# Mutating a minibinder against Yarrowia SPC24

The target is the probable kinetochore protein SPC24 from Yarrowia.

Target sequence: MDPIDLLRDVAKSFSTNEEIASTERVSVDITRLSLFREAKLAEARDKLQDQIRQRDLCQESVAGDSTTSERTQHVHELEREKMRLARAINDLEETLNATQAATSKLNAELELVEKESQQPIESAVENDSSAALQLKLFRTLGVTFDAEKPEKYTKCMIRSNTTSNVATLDLNVKEYSGFFITNYIWDKL

Starting binder: SSREELIEEARRITRRMGIVEGSIQYLREEGDPEDPEVRELLRQLRVGMRRLKRQMLRVIEELNS

Predicted complex (target, then binder):
Amino acid sequence: MDPIDLLRDVAKSFSTNEEIASTERVSVDITRLSLFREAKLAEARDKLQDQIRQRDLCQESVAGDSTTSERTQHVHELEREKMRLARAINDLEETLNATQAATSKLNAELELVEKESQQPIESAVENDSSAALQLKLFRTLGVTFDAEKPEKYTKCMIRSNTTSNVATLDLNVKEYSGFFITNYIWDKL
Amino acid sequence: SSREELIEEARRITRRMGIVEGSIQYLREEGDPEDPEVRELLRQLRVGMRRLKRQMLRVIEELNS
Repeated sequence: MDPIDLLRDVAKSFSTNEEIASTERVSVDITRLSLFREAKLAEARDKLQDQIRQRDLCQESVAGDSTTSERTQHVHELEREKMRLARAINDLEETLNATQAATSKLNAELELVEKESQQPIESAVENDSSAALQLKLFRTLGVTFDAEKPEKYTKCMIRSNTTSNVATLDLNVKEYSGFFITNYIWDKL
Repeated sequence: SSREELIEEARRITRRMGIVEGSIQYLREEGDPEDPEVRELLRQLRVGMRRLKRQMLRVIEELNS
């Protein structure tokens, strides 16, 4: 495999466009779900309106007819269905509101990510070297560095975060690569 | 626990920062600086490094809280 092709794959994993595309897919899916639920709510409302119209027609017919028992039972059935549909409408409205809130939050996050990609001028923290941040991380995790001078570290002490064991590493050994030092620290943490 | 998860996340970020740094170094040393694809790759890697630095700082802040 061409080394340039490998670097393209690495670069793509950190691309702002990849993050935007992934967040956009989630936002589109939530929007589609919200539209589906809104359509179901409208359908339930239409069914309720149709049943109300049928009840009203039945009640007008009862005013002119003598068969009251069958119509009373039909009215009770329509009232039970009305209550069922009203509860379904309330449940769908709650779900729709929750879905719309999630969609709004995701859209706001999309706008923030897009702004950051277009204007990469950042705080002084983002200009810190990776070495400075890595030292800060190791100090936070319990690694102590001994220095002969401010920039010449000679030894580190590594306190395990899972045990109380302490390991030391001499940093002046010429055969130690940066990779070895880093892996040793992580293994002892 | 939440602390153990933060430590594992920090380890992952450290590995990714090393890969990105090596990739930037390779492109600066071996890539054609006038090739638009090389320049775009460097831009993407630098954006990725900035994101990793932000993620690292947030993990450090949570470990200190």

All structures here are computed, and every effect on binding is a prediction model's judgment of the interface, not a measurement.

## Around target R8, F14 and W186

Trial 1 makes E37R, Q44A and L45A in the binder's helix 2. E37 forms a salt bridge with target R8, Q44 grazes target A11, K12 and F14, and L45 rests on target V10 and A11. Predicted binding hardly changes, so the starting design remains the running best. The binder shifts, and R37 pairs with target D29 while both alanines contribute little. New contacts elsewhere may offset the losses.

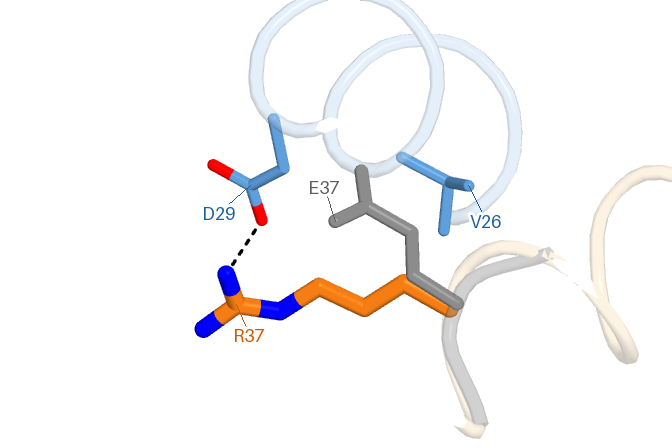
E37R with target V26 and D29, the old binder laid onto the new pose; in close-ups, old side chains are gray, new ones orange and target residues blue. Throughout, dashed lines are the polar contacts of just the one model drawn; the text goes by what most predictions agree on, which may be fewer bonds.

Trial 2 combines R11L and E21Y in helix 1 with K53G in helix 2. R11 lies against target W186 and pairs with D187, E21 hydrogen-bonds to target S130, and K53 touches target L133 and the D128 backbone. The variant is far less likely to bind, by the model, and is dropped. It cannot be placed reliably. Glycine may destabilize the helix, but three sets of contacts are disturbed at once.

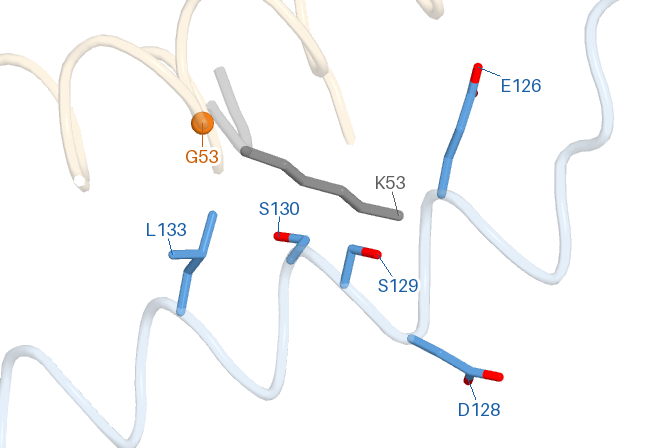
K53G with target E126, D128, S129, S130 and L133.

Trial 3 tries A10W, R11N and L27Q, all in helix 1. A10 sits against target L137, R11 against target W186 and D187, and L27 against target L7. The set is computed to be very unfavorable and is discarded. No dependable binding mode emerges. Tryptophan may overfill an alanine-sized space, and glutamine is a poor partner for leucine.

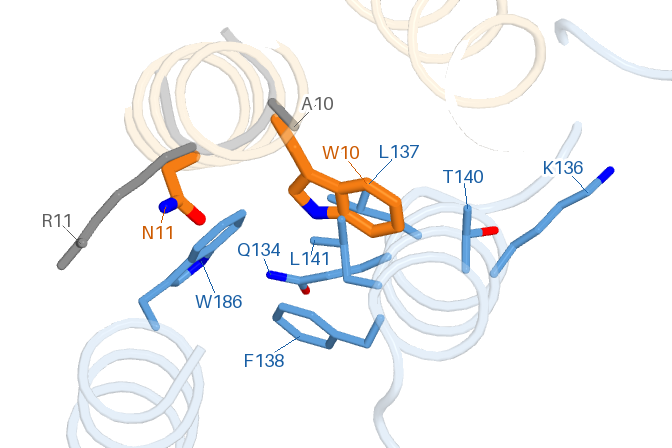
A10W and R11N laid onto the earlier pose, near target L137, L141 and W186.

Trial 4 puts E37D, Q44Y and M56H into helix 2. E37 pairs with target R8, Q44 skims target A11, K12 and F14, and M56 contacts target L137. These mutations are expected to hurt badly and are left behind. With the docking uncertain, crowding by tyrosine and a polar histidine beside L137 are only plausible explanations.

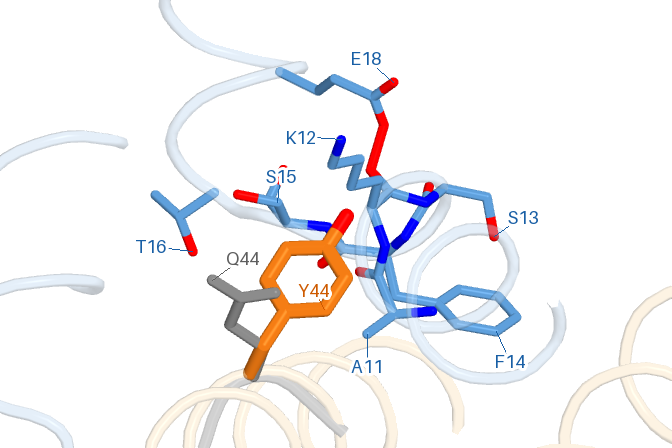
Q44Y laid onto the earlier pose, near target A11, K12, F14 and S15.

Trial 5 makes R11K, T14S and R16E in helix 1. R11 and T14 both touch target W186, R11 also pairs with D187, and R16 leans on target F14. The computed effect is neutral, and the running best stands. K11 keeps the tryptophan contact without the salt bridge, while S14 and E16 only brush the target. The D187 bridge therefore looks dispensable.

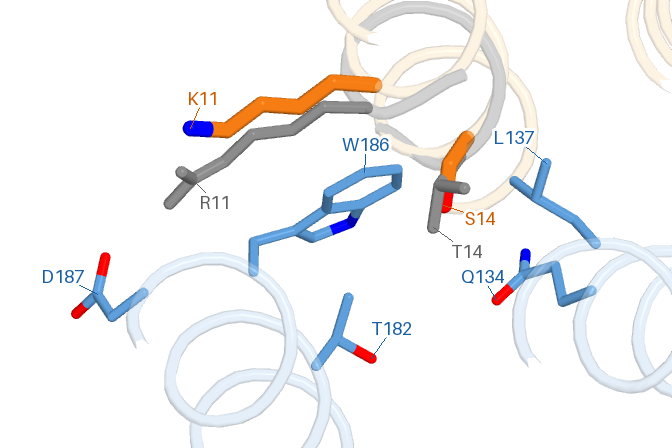
T14S and R11K with target Q134, L137, T182, W186 and D187.

Trial 6 changes helix 2 with Q44V, L45Y and R51Y. Q44 and L45 sit near target A11, while R51 bonds to the target's S15 backbone and pairs with E19. By the model, binding is about as likely as before, so nothing is kept. V44 and Y45 both contact target A11 and F14, but Y51 loses the arginine's polar bonds. Gains and losses may cancel.

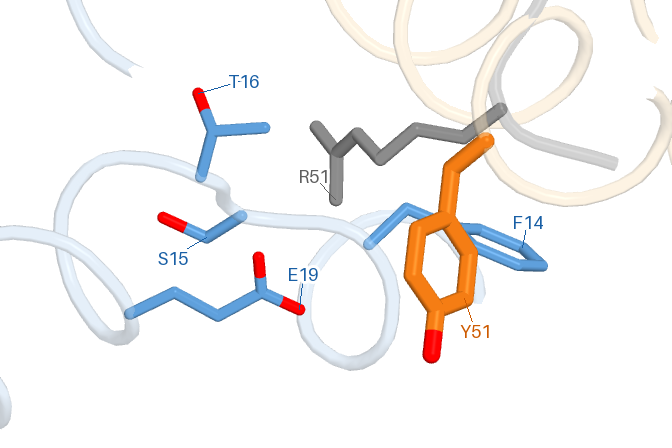
R51Y with target F14, S15, T16 and E19.

Trial 7 tests R11F and V20L in helix 1 and E37Q in helix 2. R11 and E37 form salt bridges with target D187 and R8, respectively, and V20 touches target F14. No real change in binding is predicted, and the running best stays. F11 still lies against target W186, L20 still meets F14, and Q37 hydrogen-bonds to R8. Keeping these partners seems sufficient without the charge pairs.

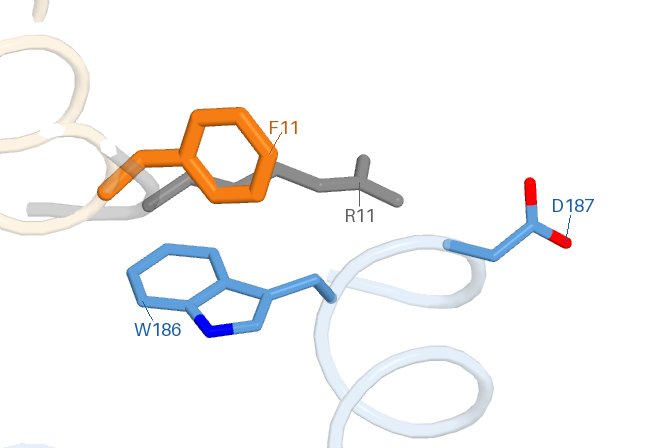
R11F with target W186 and D187.

Trial 8 combines R3T in helix 1 with G48F and R51Y in helix 2. R3 hydrogen-bonds to target N161, G48 lies just within reach of target F14, and R51 engages target S15 and E19. The set is expected neither to help nor to hurt and is not adopted. F48 settles against target F14, T3 loses contact and Y51 only grazes target E116. The added aromatic contact may just balance the lost bonds.

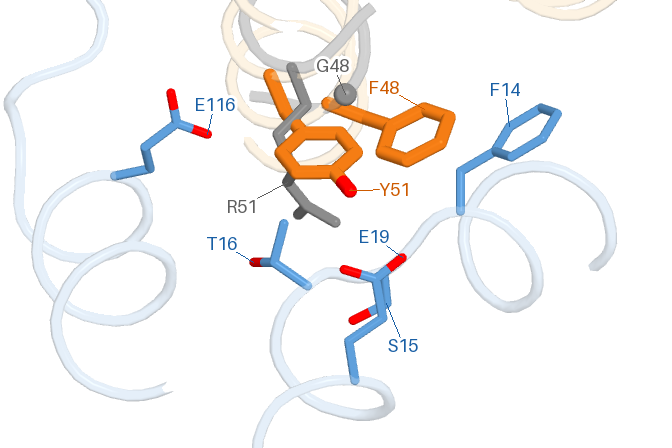
R51Y and G48F with target F14, S15, T16, E19 and E116.

## The binder's C-terminal end and neighboring surfaces

Trial 9 makes E30Y in helix 1 and R39Q and N64Q in helix 2. E30 and R39 have no stable partners, and N64 lightly touches target T140. Predicted binding stays level, as does the choice of running best. Q64 hydrogen-bonds to T140, but binder L63 loses its contact there, possibly an even trade. Y30 and Q39 add almost nothing.

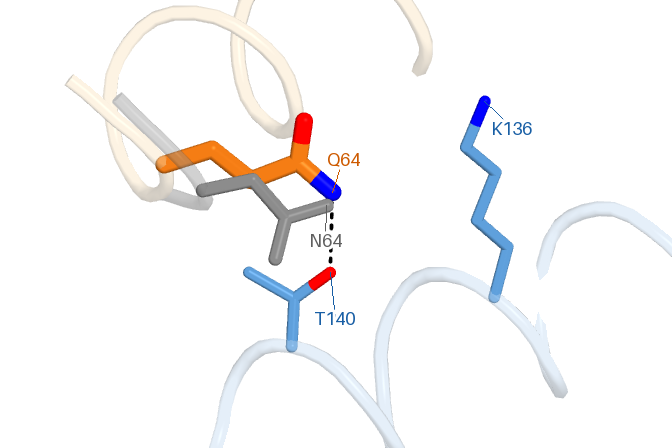
N64Q with target K136 and T140.

Trial 10 introduces E9M in helix 1 and I60L and E61L in helix 2. Neither glutamate has a lasting target contact, while I60 rests on target K136 and L137. Together they are predicted to strengthen binding greatly, and this becomes the running best.

The binder repositions. M9 meets target S22, L60 adds target L106 and T140 to its partners, and L61 lies against target T103, L106 and N107. Replacing unused charges with nonpolar side chains probably lets the binder bury another target helix, though no single mutation can take the credit.

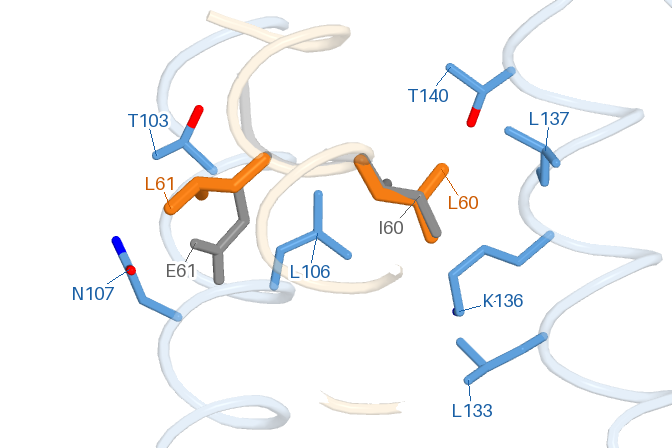
I60L and E61L, the old binder laid onto the new pose, with target T103, L106, N107, L137 and T140.

Trial 11 applies M9Q, R46S and L60W to that design. M9 touches target S22, and L60 sits among target L106, K136, L137 and T140. R46, in helix 2, lies along the target loop from I121 to D128 and pairs with D128. The result is computed to be strongly unfavorable and is set aside. In a shifted pose, Q9 and S46 lose contact, and W60 keeps only target K136 and T140. Excess bulk at 60 and the lost loop contacts could both contribute.

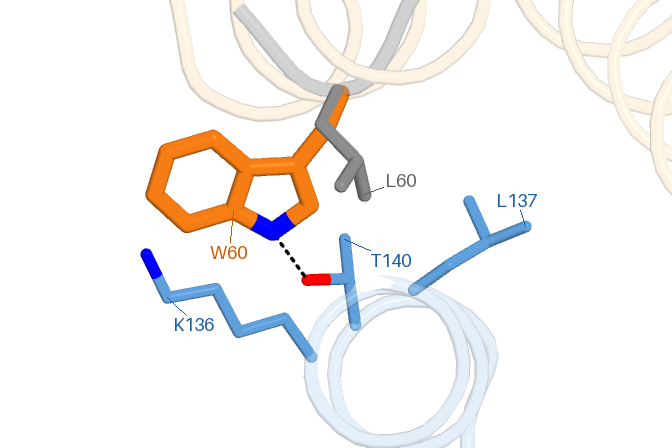
L60W, the old binder laid onto the new pose, with target K136, L137 and T140.

## The target loop around I121 and the helix ends

Trial 12 makes R16V and E21Q in helix 1 and R50L in helix 2. R16 contacts target S13, F14 and E19, and E21 bonds to target S130. R50 hydrogen-bonds to the target backbone at E116 and Q119 and pairs with E126. A large weakening of binding is predicted, so the running best is unchanged. V16 retains target F14 and Q21 retains S130, but the pose moves and L50 ends up on target E109 and L110. Leucine cannot reproduce R50's polar network, which is a likely cause.

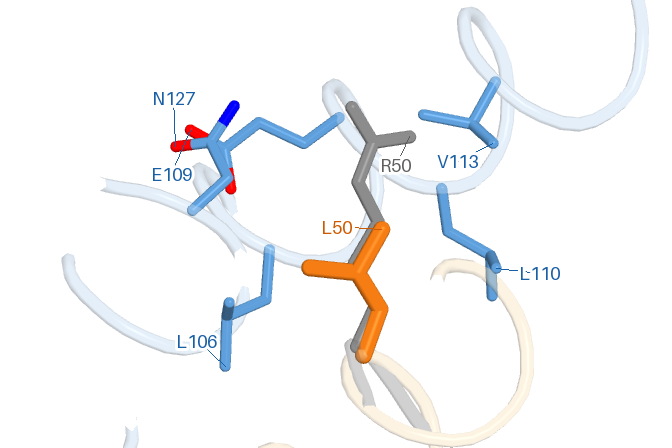
R50L, the old binder laid onto the new pose, with target L106, E109, L110, V113 and N127.

Trial 13 tries S2T at the binder's N-terminus with L61E and E62R in helix 2. S2 and E62 skim target D29 and I30, respectively, and L61 covers target T103, L106 and N107. The model finds this variant much less likely to bind, and it is not kept. The binder moves, and none of the new residues holds a contact. Returning a charge to position 61 probably undoes the nonpolar contact gained in trial 10.

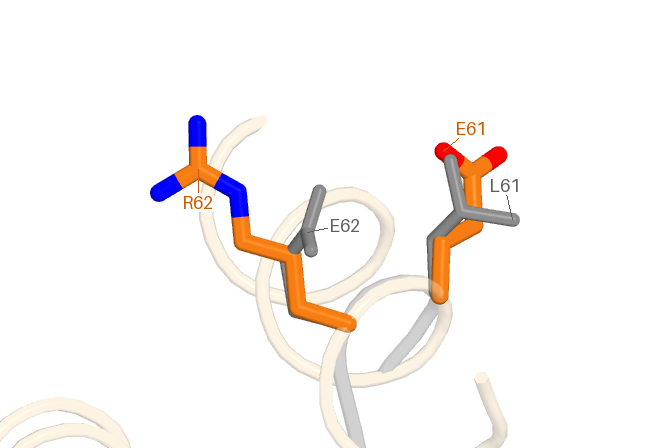
L61E and E62R, the old binder laid onto the new pose, with no target residue close enough to draw.

Trial 14 combines E4P and R16D in helix 1 with E62R in helix 2. E4 has no regular partner, R16 contacts target S13, F14 and E19, and E62 grazes target I30. The set is expected to help and becomes the running best. D16 keeps only target F14, P4 stays clear of the target, R62 reaches target V26, and binder R51 gains a bond to the target's S15 backbone.

These contacts do not fully explain the gain. They do suggest that R16's polar bonds are expendable, and the outcome points away from E62R as the problem in trial 13.

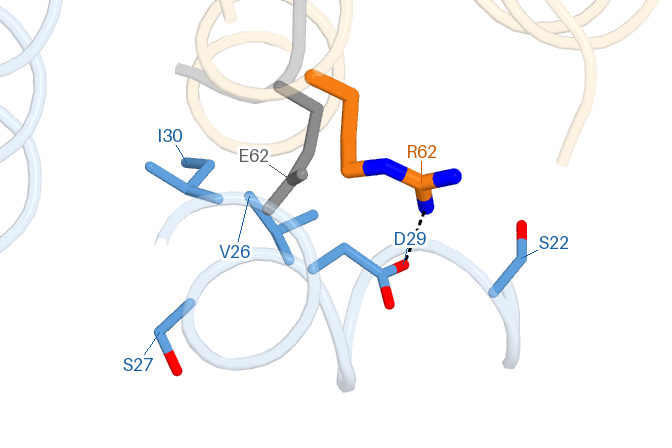
E62R with target S22, V26, S27, D29 and I30.

Trial 15 makes R3E in helix 1 and M49R and N64H in helix 2. R3 brushes target T140, L141 and N161, M49 brushes target D128, and N64 touches target L106. The mutations are computed to be highly unfavorable and are dropped. E3 loses contact, while H64 adds target T140. R49 forms a salt bridge with target D128, but binder I24 and R28 lose their hold on that residue. The new arginine may merely displace existing contacts, though the size of the drop is unexplained.

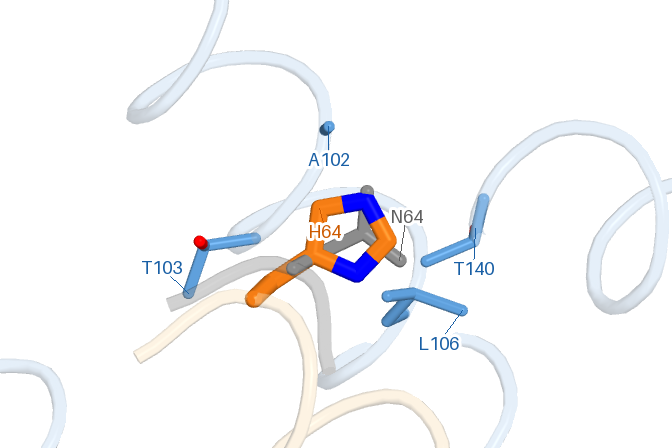
N64H with target A102, T103, L106 and T140.

Trial 16 tests R11I in helix 1 with R50M and K53I in helix 2. R11 contacts target W186 and D187, R50 bonds to target E116, Q119 and E126, and K53 bonds to the target backbone at N127 and S129. Binding is predicted to weaken sharply, and the running best is retained. The model finds no trustworthy placement. As in trials 2 and 12, the likely trouble is that the replacements at 50 or 53 cannot donate side-chain hydrogen bonds to the loop.

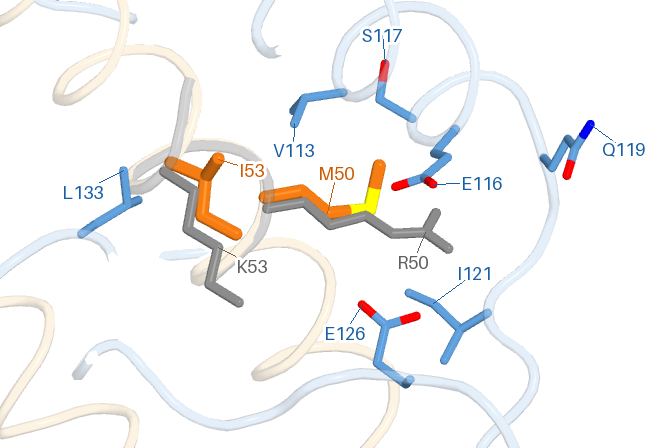
R50M and K53I laid onto the earlier pose, near target E116, Q119, I121, E126 and L133.

Trial 17 makes R43Y and R58S in helix 2 and S65D at the C-terminus. R43 touches target I121, R58 contacts target T23 and L110 and pairs with E114, and S65 sits against target I30, L33 and R37. This set is expected to hurt considerably and is discarded. The pose shifts, Y43 moves to target Q118, and S58 and D65 lose contact. Binder R46 and V47 also lose loop contacts, suggesting that several attachments loosen together.

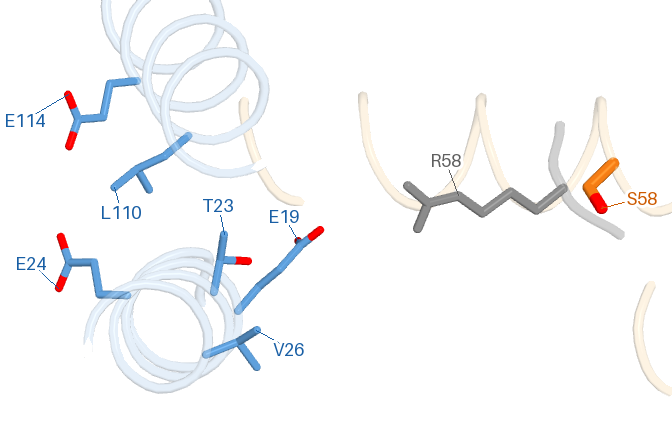
R58S with target E19, T23, E24, V26, L110 and E114.

## What this target wants

The best design overall comes from trial 14. It carries E4P, E9M, R16D, I60L, E61L and E62R, has a confidently modelled interface, and is predicted to bind far better than the start.

Final binder: SSRPELIEMARRITRDMGIVEGSIQYLREEGDPEDPEVRELLRQLRVGMRRLKRQMLRVLLRLNS

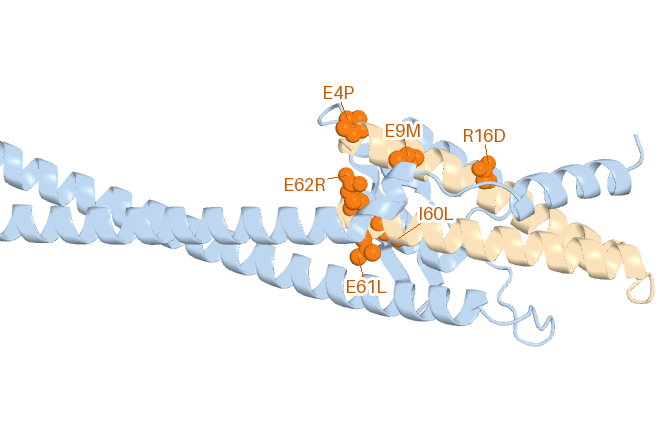
The final complex, with the target pale blue, the binder pale orange and side chains that differ from the start as orange spheres.

Because mutations came in groups, preferences at single positions are inferences. The predictions favor a nonpolar end to helix 2, with leucines at binder positions 60 and 61 against target L106 and its neighbors. They also favor keeping small A10 and hydrophobic M56 beside target L137, and binder I19, V20, L27 and L52 on target L7, V10 and F14.

Along the target's acidic stretch from E114 to D128 and the adjoining S129, the predictions favor long, basic side chains: binder R46, R50, K53 and R58. These supply salt bridges or backbone hydrogen bonds while also making nonpolar contacts. Binder positions 11, 16, 37 and 51 are more forgiving, with arginine, lysine and phenylalanine all accepted against target W186.

The predictions argue against tryptophan at binder positions 10 or 60, a negative charge at 61, and short or nonpolar replacements for those basic residues. A new salt bridge is not enough by itself, particularly when its target residue already has partners.